# Shaping a minibinder against a phage tail protein

The target is a phage tail protein from Budviciaceae, or possibly one domain of it. Its binding site is mostly helical, with hydrophobic patches among polar and often acidic side chains.

Target sequence: MPLQPHKSNEIRFSMKSLKEQLLTPTKSAVKKNILGADVFIRRLTAQELLDYDEQAERIRESGTAQQQSVHSVEFILNALVDADGNALPVGDLPSAMELLAVHDNPALVDALVEVQKHSVIKIEEAEKNS

The binder has 78 residues and meets the site with two helices.

Starting sequence: MSEEKRRLLDRLNGEIQEAFGPFLRVLRRLLEHIAEAIAAGRSGDEPDVRREYNRLRRALRRRLREFLEAVERREAAR

Predicted starting complex, target first:
């Protein structure tokens, strides 16, 4: 007698558990013009922000100015997603060094600040403050 | 862009980045406080735990405000 699929798999798929609901964050992707391109940026997670700060501190203590610049541009690149909030294919993004080679500092700073803002402010807070 | 404006924008970016790091460090301290309380089996209702949480939450809001104000100053000068 062949085994039939368990009905519990269908029920579990159609009703997310509380744990799954809590681990499925609201999508945060918004469309922005970054470095002259219309892209989508997401909010970095709390853990990603903490990891960024820890690495920034290590580079400040013992790194070069180039490493600091690369790390800042990588913050921008790490926030780039497709319209659905999913990771972009590996080949779709330039390296931080390629961006540093073609953009001036004010342009890179403008992009960095947009990503920083989006990661730390909710739309409702921005609406209250605008 | 004039050299004077470029220097202003560079200074204002320095202010933004000087605000962003401290904001992240307060965020770290807040999350560490929460994790330490959980690991010690302490309730958020205990006066010392609640007091430190509220102190860190207020510090986090202050650092966020400082960061956003620095961003607004640069945006206005752009």
């Amino acid at each position: 007698m062949p085994l039939q699929p368990h009905k519990s798999n269908e029920i579990r798929f159609s009703m997310k558990s509380l744990k799954e609901q809590l681990l499925t964050p609201t999508k945060s992707a918004v469309k922005k013009n970054i470095l002259g391109a219309d892209v989508f940026i997401r909010r970095l997670t709390a853990q990603e922000l903490l990891d960024y700060d820890e690495q920034a501190e290590r580079i400040r203590e013992s790194g070069t100015a180039q490493q600091q610049s690369v790390h800042s541009v990588e913050f921008i690149l790490n926030a780039l997603v497709d319209a659905d909030g999913n990771a972009l294919p590996v080949g779709d993004l330039p390296s931080a060094m390629e961006l540093l080679a073609v953009h001036d500092n004010p342009a890179l700073v403008d992009a960095l600040v947009e990503v920083q803002k989006h990661s730390v402010i909710k739309i409702e807070e921005a609406e209250k403050n605008s | 862009m004039s050299e004077e404006k470029r220097r202003l924008l560079d200074r204002l970016n320095g202010e933004i980045q000087e605000a962003f790091g401290p904001f992240l460090r307060v965020l770290r301290r807040l999350l560490e406080h929460i994790a330490e309380a959980i690991a010690a089996g302490r309730s958020g209702d205990e006066p010392d735990v609640r007091r430190e949480y509220n102190r860190l939450r207020r510090a986090l809001r202050r650092r966020l405000r400082e960061f956003l104000e620095a961003v607004e100053r640069r945006e206005a000068a752009r």

All structures here are computed, and effects on binding are judged from those models, not from measurements. Each candidate makes one swap in the parent sequence, the best design so far, and is compared with it.

## Around target V109

Q: Binder N13, in helix 1, rests against target V109. Would N13K tighten or loosen the grip on the target?

A: Loosen it greatly, the prediction says. The binder can no longer be placed reliably, so contacts offer no explanation, though a long, charged lysine may fit poorly beside valine.

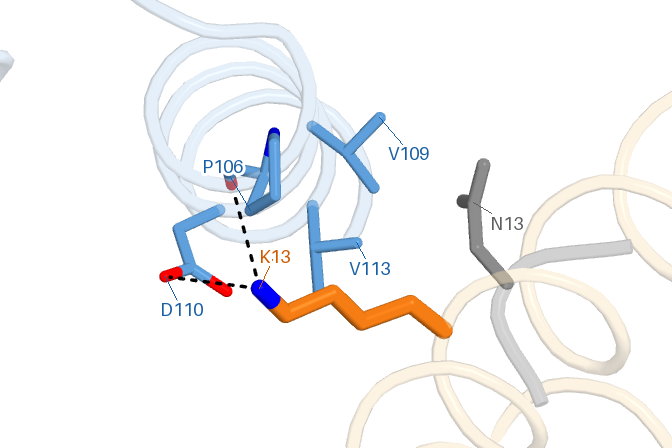
N13K is shown with the old side chain in gray, the new one in orange, and target P106, V109, D110 and V113 in blue. Here and below, any dashes link polar atoms that lie close in one sampled model; a bond that most other predictions lack is treated as absent in the text.

Q: Binder R74, in helix 2, touches target V109 and forms a salt bridge with target D110. After R74L, does the binder attach better?

A: No, it is predicted to attach less well. Leucine only grazes target D110, and losing both the packing and the polar contact probably accounts for the drop.

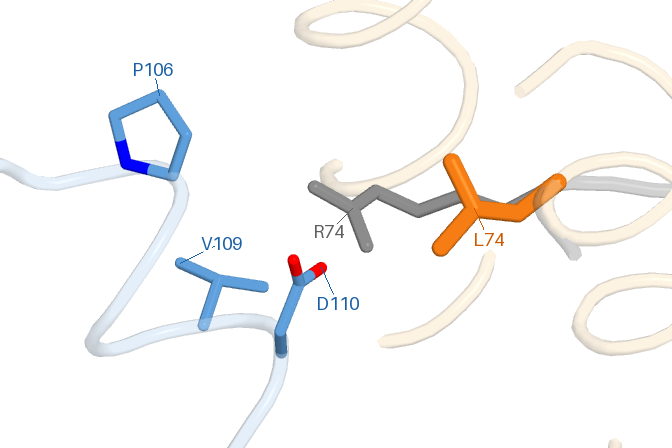
R74L is shown beside target P106, V109 and D110.

## The middle of helix 1

Q: Binder F20 nestles against target Y52, F75 and Q116. Would F20Y make the binder better?

A: Probably yes, according to the model. The ring still meets target F75 and Q116, though not Y52, and gains a hydrogen bond to target S119. The added hydroxyl seems to find a polar partner beside the aromatic patch. F20Y enters the parent sequence.

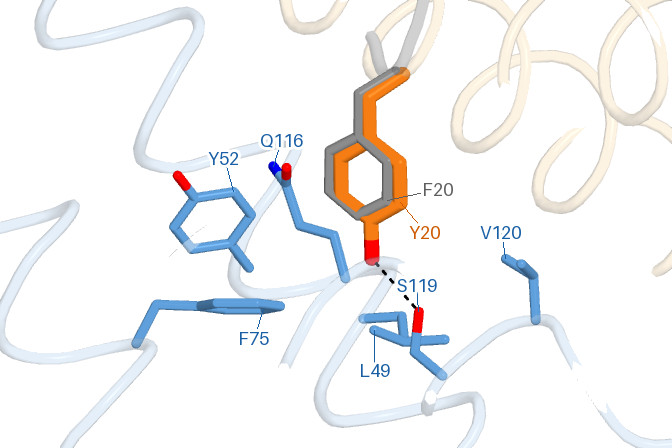
F20Y is shown among target Y52, F75, Q116 and S119.

Q: Binder L27 touches target L50 in the starting design but has no steady partner in the parent sequence. Would L27Y be a step backward?

A: No, a predicted step forward. Tyrosine reaches target A46 and I123, suggesting that its larger ring bridges a gap leucine cannot. Binder Y20 also regains target Y52, while binder L24 loses target L49. L27Y is carried forward.

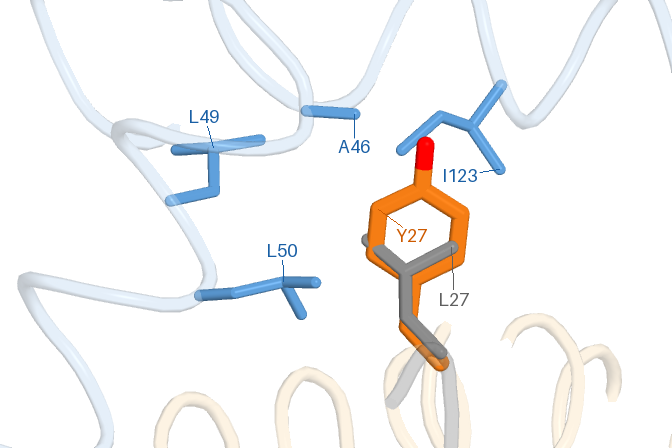
L27Y is shown with target A46, L49, L50 and I123.

Q: Binder F23 lies against target V120 and I123. Could F23N boost affinity?

A: No, predicted binding falls sharply, and no dependable bound arrangement emerges. A small, polar asparagine presumably covers these hydrophobic residues poorly.

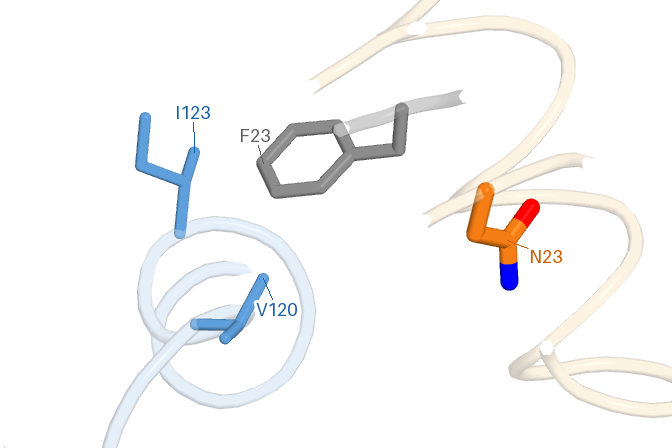
F23N is shown next to target V120 and I123.

Q: Binder Y20 contacts target Y52, F75 and Q116 and hydrogen-bonds to target S119. True or false: the reversal Y20F binds about as well as the parent sequence?

A: False; it is predicted to bind far worse. Phenylalanine keeps only target F75 and Q116. Binder L24 regains target L49, but binder Y27 loses target I123 and binder R28 loses its hydrogen bond to the target backbone. The hydroxyl may help seat this whole stretch of helix.

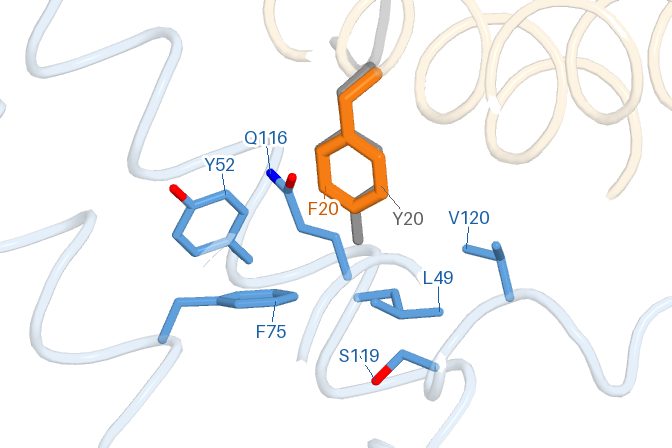
Y20F is shown among target Y52, F75, Q116 and S119.

## The charged rim

Q: Binder D10, early in helix 1, hydrogen-bonds to target N105. Would D10Q tighten or loosen the grip?

A: Neither, by the prediction. Glutamine merely brushes target N105, so that bond appears dispensable. The parent sequence keeps D10.

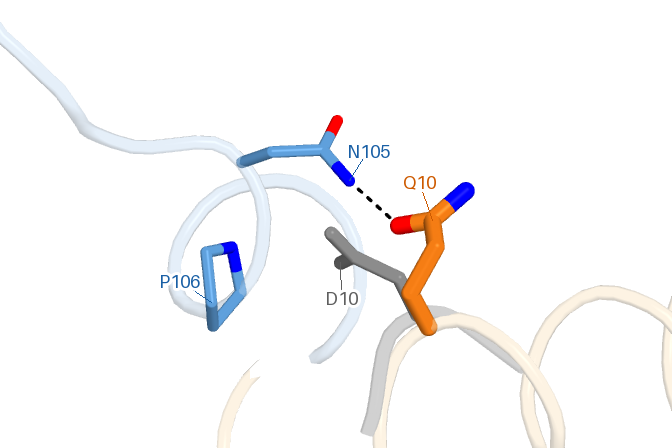
D10Q is shown near target N105 and P106.

Q: Binder R28, in helix 1, leans on target L50 and hydrogen-bonds to its backbone. Does the binder attach better after R28D?

A: No, it attaches less well in the model. Aspartate still touches target L50 but lacks the hydrogen bond, and its negative charge is probably unwelcome near target D51, D53 and E54.

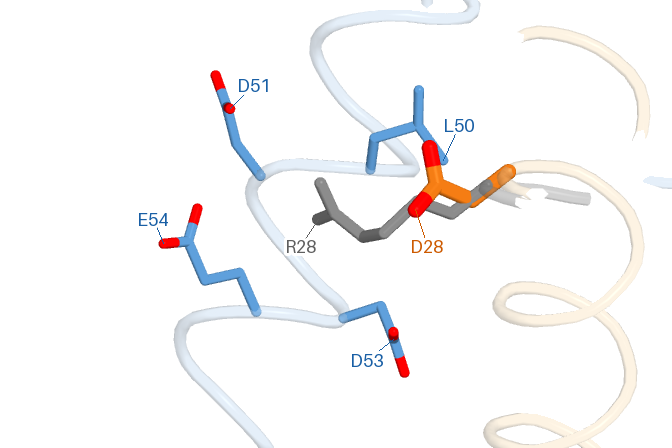
R28D is shown with target L50, D51, D53 and E54.

Q: Binder R78, at the chain's end, rests on target D110 and forms a salt bridge with it. Would R78K improve the binder?

A: Probably not; computed binding looks unchanged. Lysine gives up the packing but retains the salt bridge, which may be enough here. The swap is not kept.

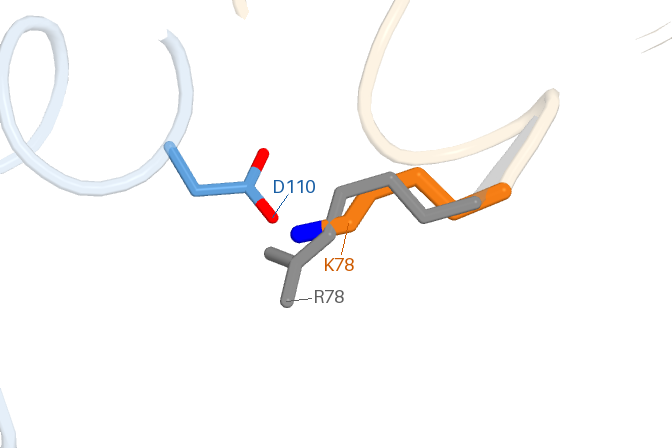
R78K is shown beside target D110.

Q: Binder E75, in helix 2, pairs with target K117 but sits near the like charge of target E114. Would E75Q set the binder back?

A: No, the prediction is more like standing still. Glutamine holds no lasting contact, so removing an attraction and a repulsion together may cancel out. The parent sequence keeps E75.

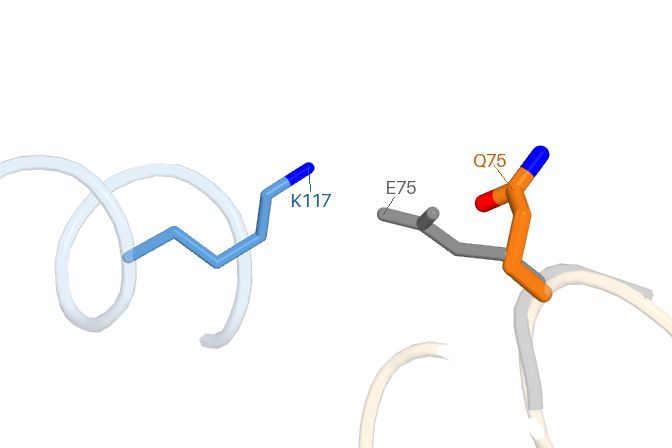
E75Q is shown near target K117.

## Packing along both helices

Q: Binder Y20 sits in the pocket formed by target Y52, F75, Q116 and S119. Could Y20L strengthen binding?

A: No, it is expected to weaken binding greatly. Of those partners, leucine keeps only target Q116. Contacts shift elsewhere, including a new salt bridge from binder R28 to target E54, but apparently cannot replace the ring and its hydroxyl.

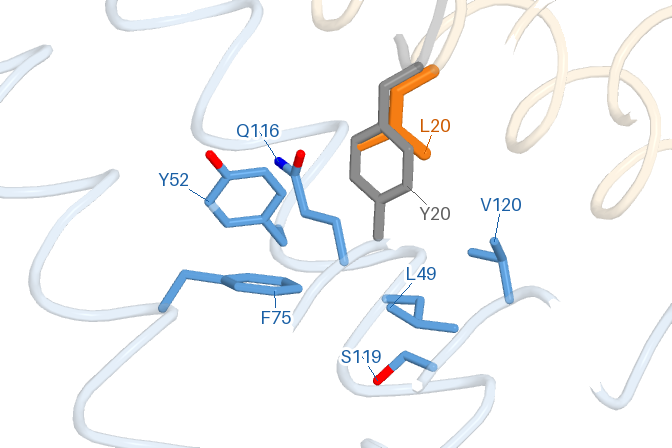
Y20L is shown among target Y52, F75, Q116 and S119.

Q: Binder R74 now hydrogen-bonds to the backbone of target P106, besides meeting target V109 and D110. True or false: R74W and the parent sequence bind about equally?

A: False; the candidate is predicted to bind better. Tryptophan covers target P106 and V109 and hydrogen-bonds to target D110. Binder L9 replaces binder M1 against target P106, and binder D10 loses its bond to target N105. Unlike leucine, tryptophan offers both a broad surface and a hydrogen-bond donor, which plausibly explains their opposite effects. R74W joins the parent sequence.

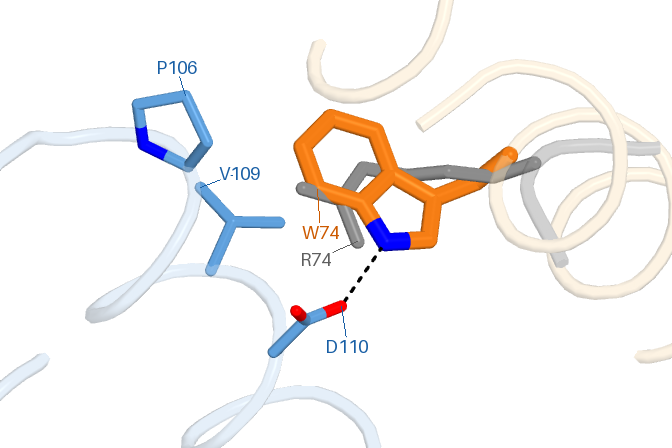
R74W is shown beside target P106, V109 and D110.

## Along helix 2

Q: Binder Y53 has no regular contact with the target. Would Y53D tighten or loosen the grip?

A: Likely neither, in the model. The new aspartate finds no partner either. Binder R57 loses a hydrogen bond to target S130, seemingly at little cost. The swap is set aside.

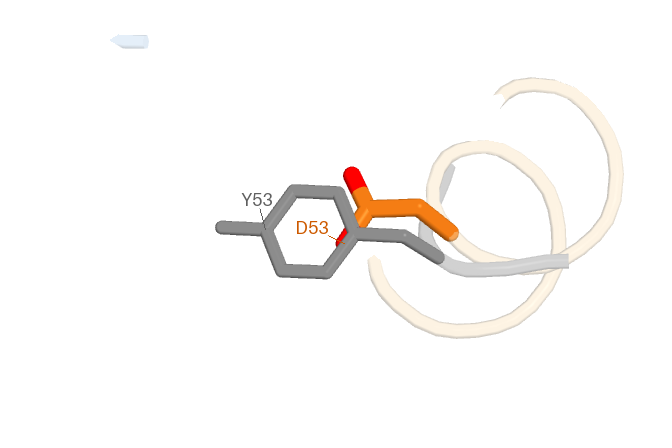
Binder swap Y53D is shown with no target residue close enough to draw.

Q: Binder E75 still pairs with target K117 near target E114. With binder W74 in place, does E75Q help it attach?

A: No, predicted attachment is about as before, and the swap is again left out. Glutamine skims both residues, so the charge effects may again cancel. Binder R78 gains target P106, while binder Y20 loses its hydrogen bond to target S119, a hint that this bond is not tyrosine's whole value.

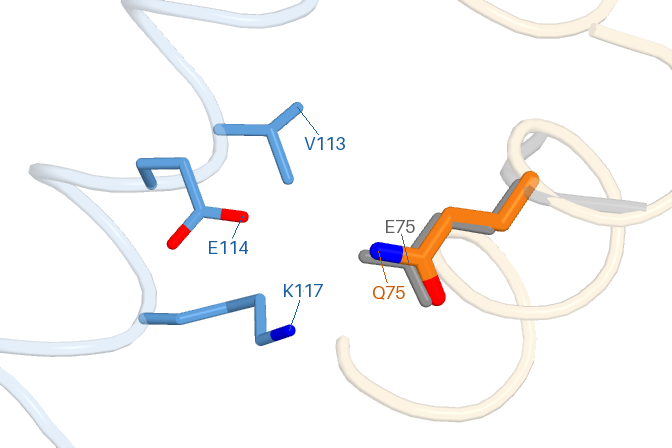
E75Q is shown with target V113, E114 and K117.

## The contact face of helix 1

Q: Binder R28 holds target L50 through packing and a backbone hydrogen bond. Would R28K make a better binder?

A: Probably not; the prediction looks unchanged, and arginine stays. Lysine, like aspartate, keeps the packing and loses the bond. Since only aspartate does harm, charge probably matters more than that bond.

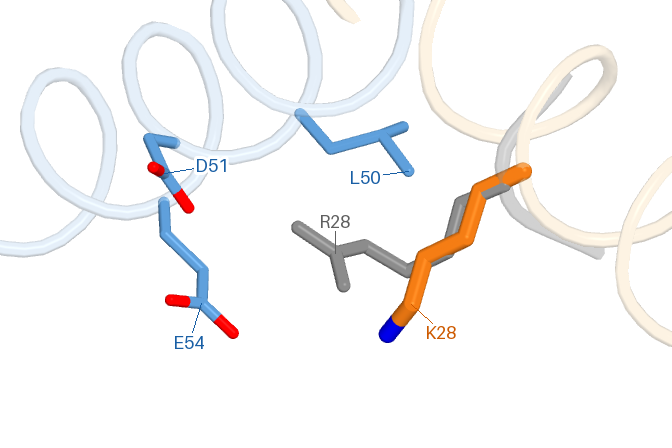
R28K is shown near target L50, D51 and E54.

Q: Binder Y20 engages target Y52, F75, Q116 and S119. Would Y20H be a step backward?

A: Yes, modelled binding worsens greatly. Histidine touches target Y52 and Q116, hydrogen-bonding to the latter, but misses target F75 and S119. Binder L9 and R57 also lose their links to target P106 and S130, respectively. The smaller ring seems unable to span the pocket.

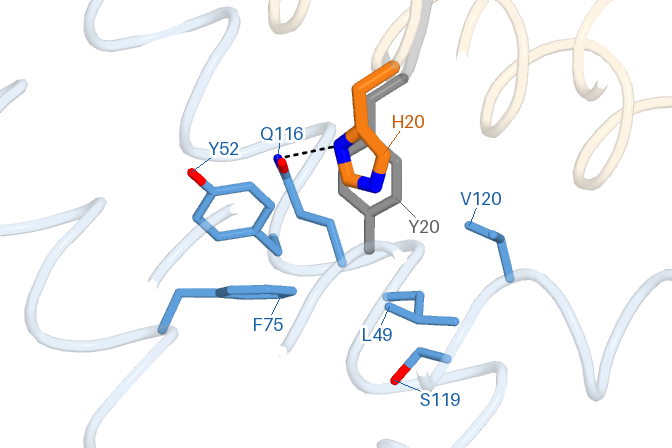
Y20H is shown among target Y52, F75, Q116 and S119.

## The early turns of helix 2

Q: Binder N54 has no steady partner on the target. Could N54Q boost affinity?

A: No, predicted binding stays level. The longer glutamine also makes no lasting contact, probably because the target is out of reach. The swap is not adopted.

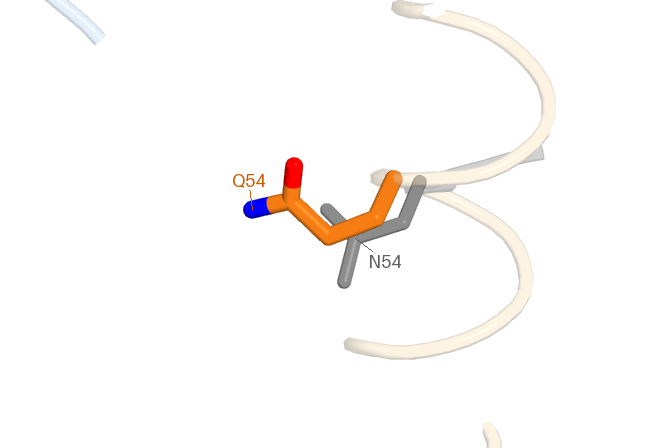
N54Q is shown with no target residue near enough to draw.

Q: Binder R50 likewise makes no consistent target contact. True or false: R50K and the parent sequence bind about equally?

A: True, by the prediction. Lysine preserves the charge and also stays clear of the target, so the interface presumably sees little change. The parent sequence stands.

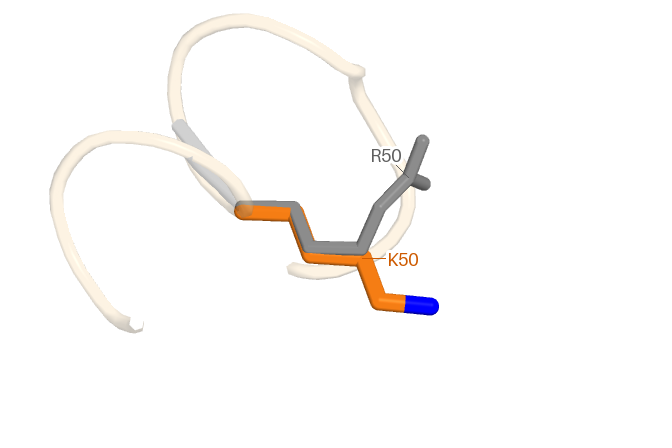
R50K is shown with the old binder laid onto the new pose and no target residue close enough to draw.

## The whole interface

The best design carries F20Y/L27Y/R74W. Its interface is modelled with confidence, and it is predicted to bind far better than the starting design.

Final sequence: MSEEKRRLLDRLNGEIQEAYGPFLRVYRRLLEHIAEAIAAGRSGDEPDVRREYNRLRRALRRRLREFLEAVERWEAAR

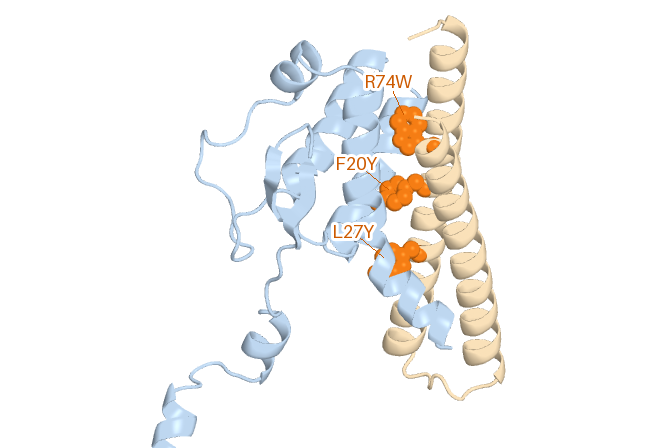
The final complex is shown with the target in pale blue, the binder in pale orange, and side chains that differ from the start as orange spheres.

The predictions favor large aromatic side chains at four binder positions. Position 20 prefers tyrosine, whose ring meets target Y52, F75 and Q116 while its hydroxyl can reach target S119. Phenylalanine at 23 covers target V120 and I123, and tyrosine at 27 bridges target A46 and I123. Tryptophan at 74 combines packing against target P106 and V109 with a hydrogen bond to target D110.

At the rim, the models favor arginine or lysine at binder position 28, beside the target's acidic patch, and are indifferent to the swaps tried at binder positions 10, 50, 53, 54, 75 and 78. They argue against aspartate at 28 and leucine at 74, and most strongly against lysine at 13, asparagine at 23, and phenylalanine, leucine or histidine at 20.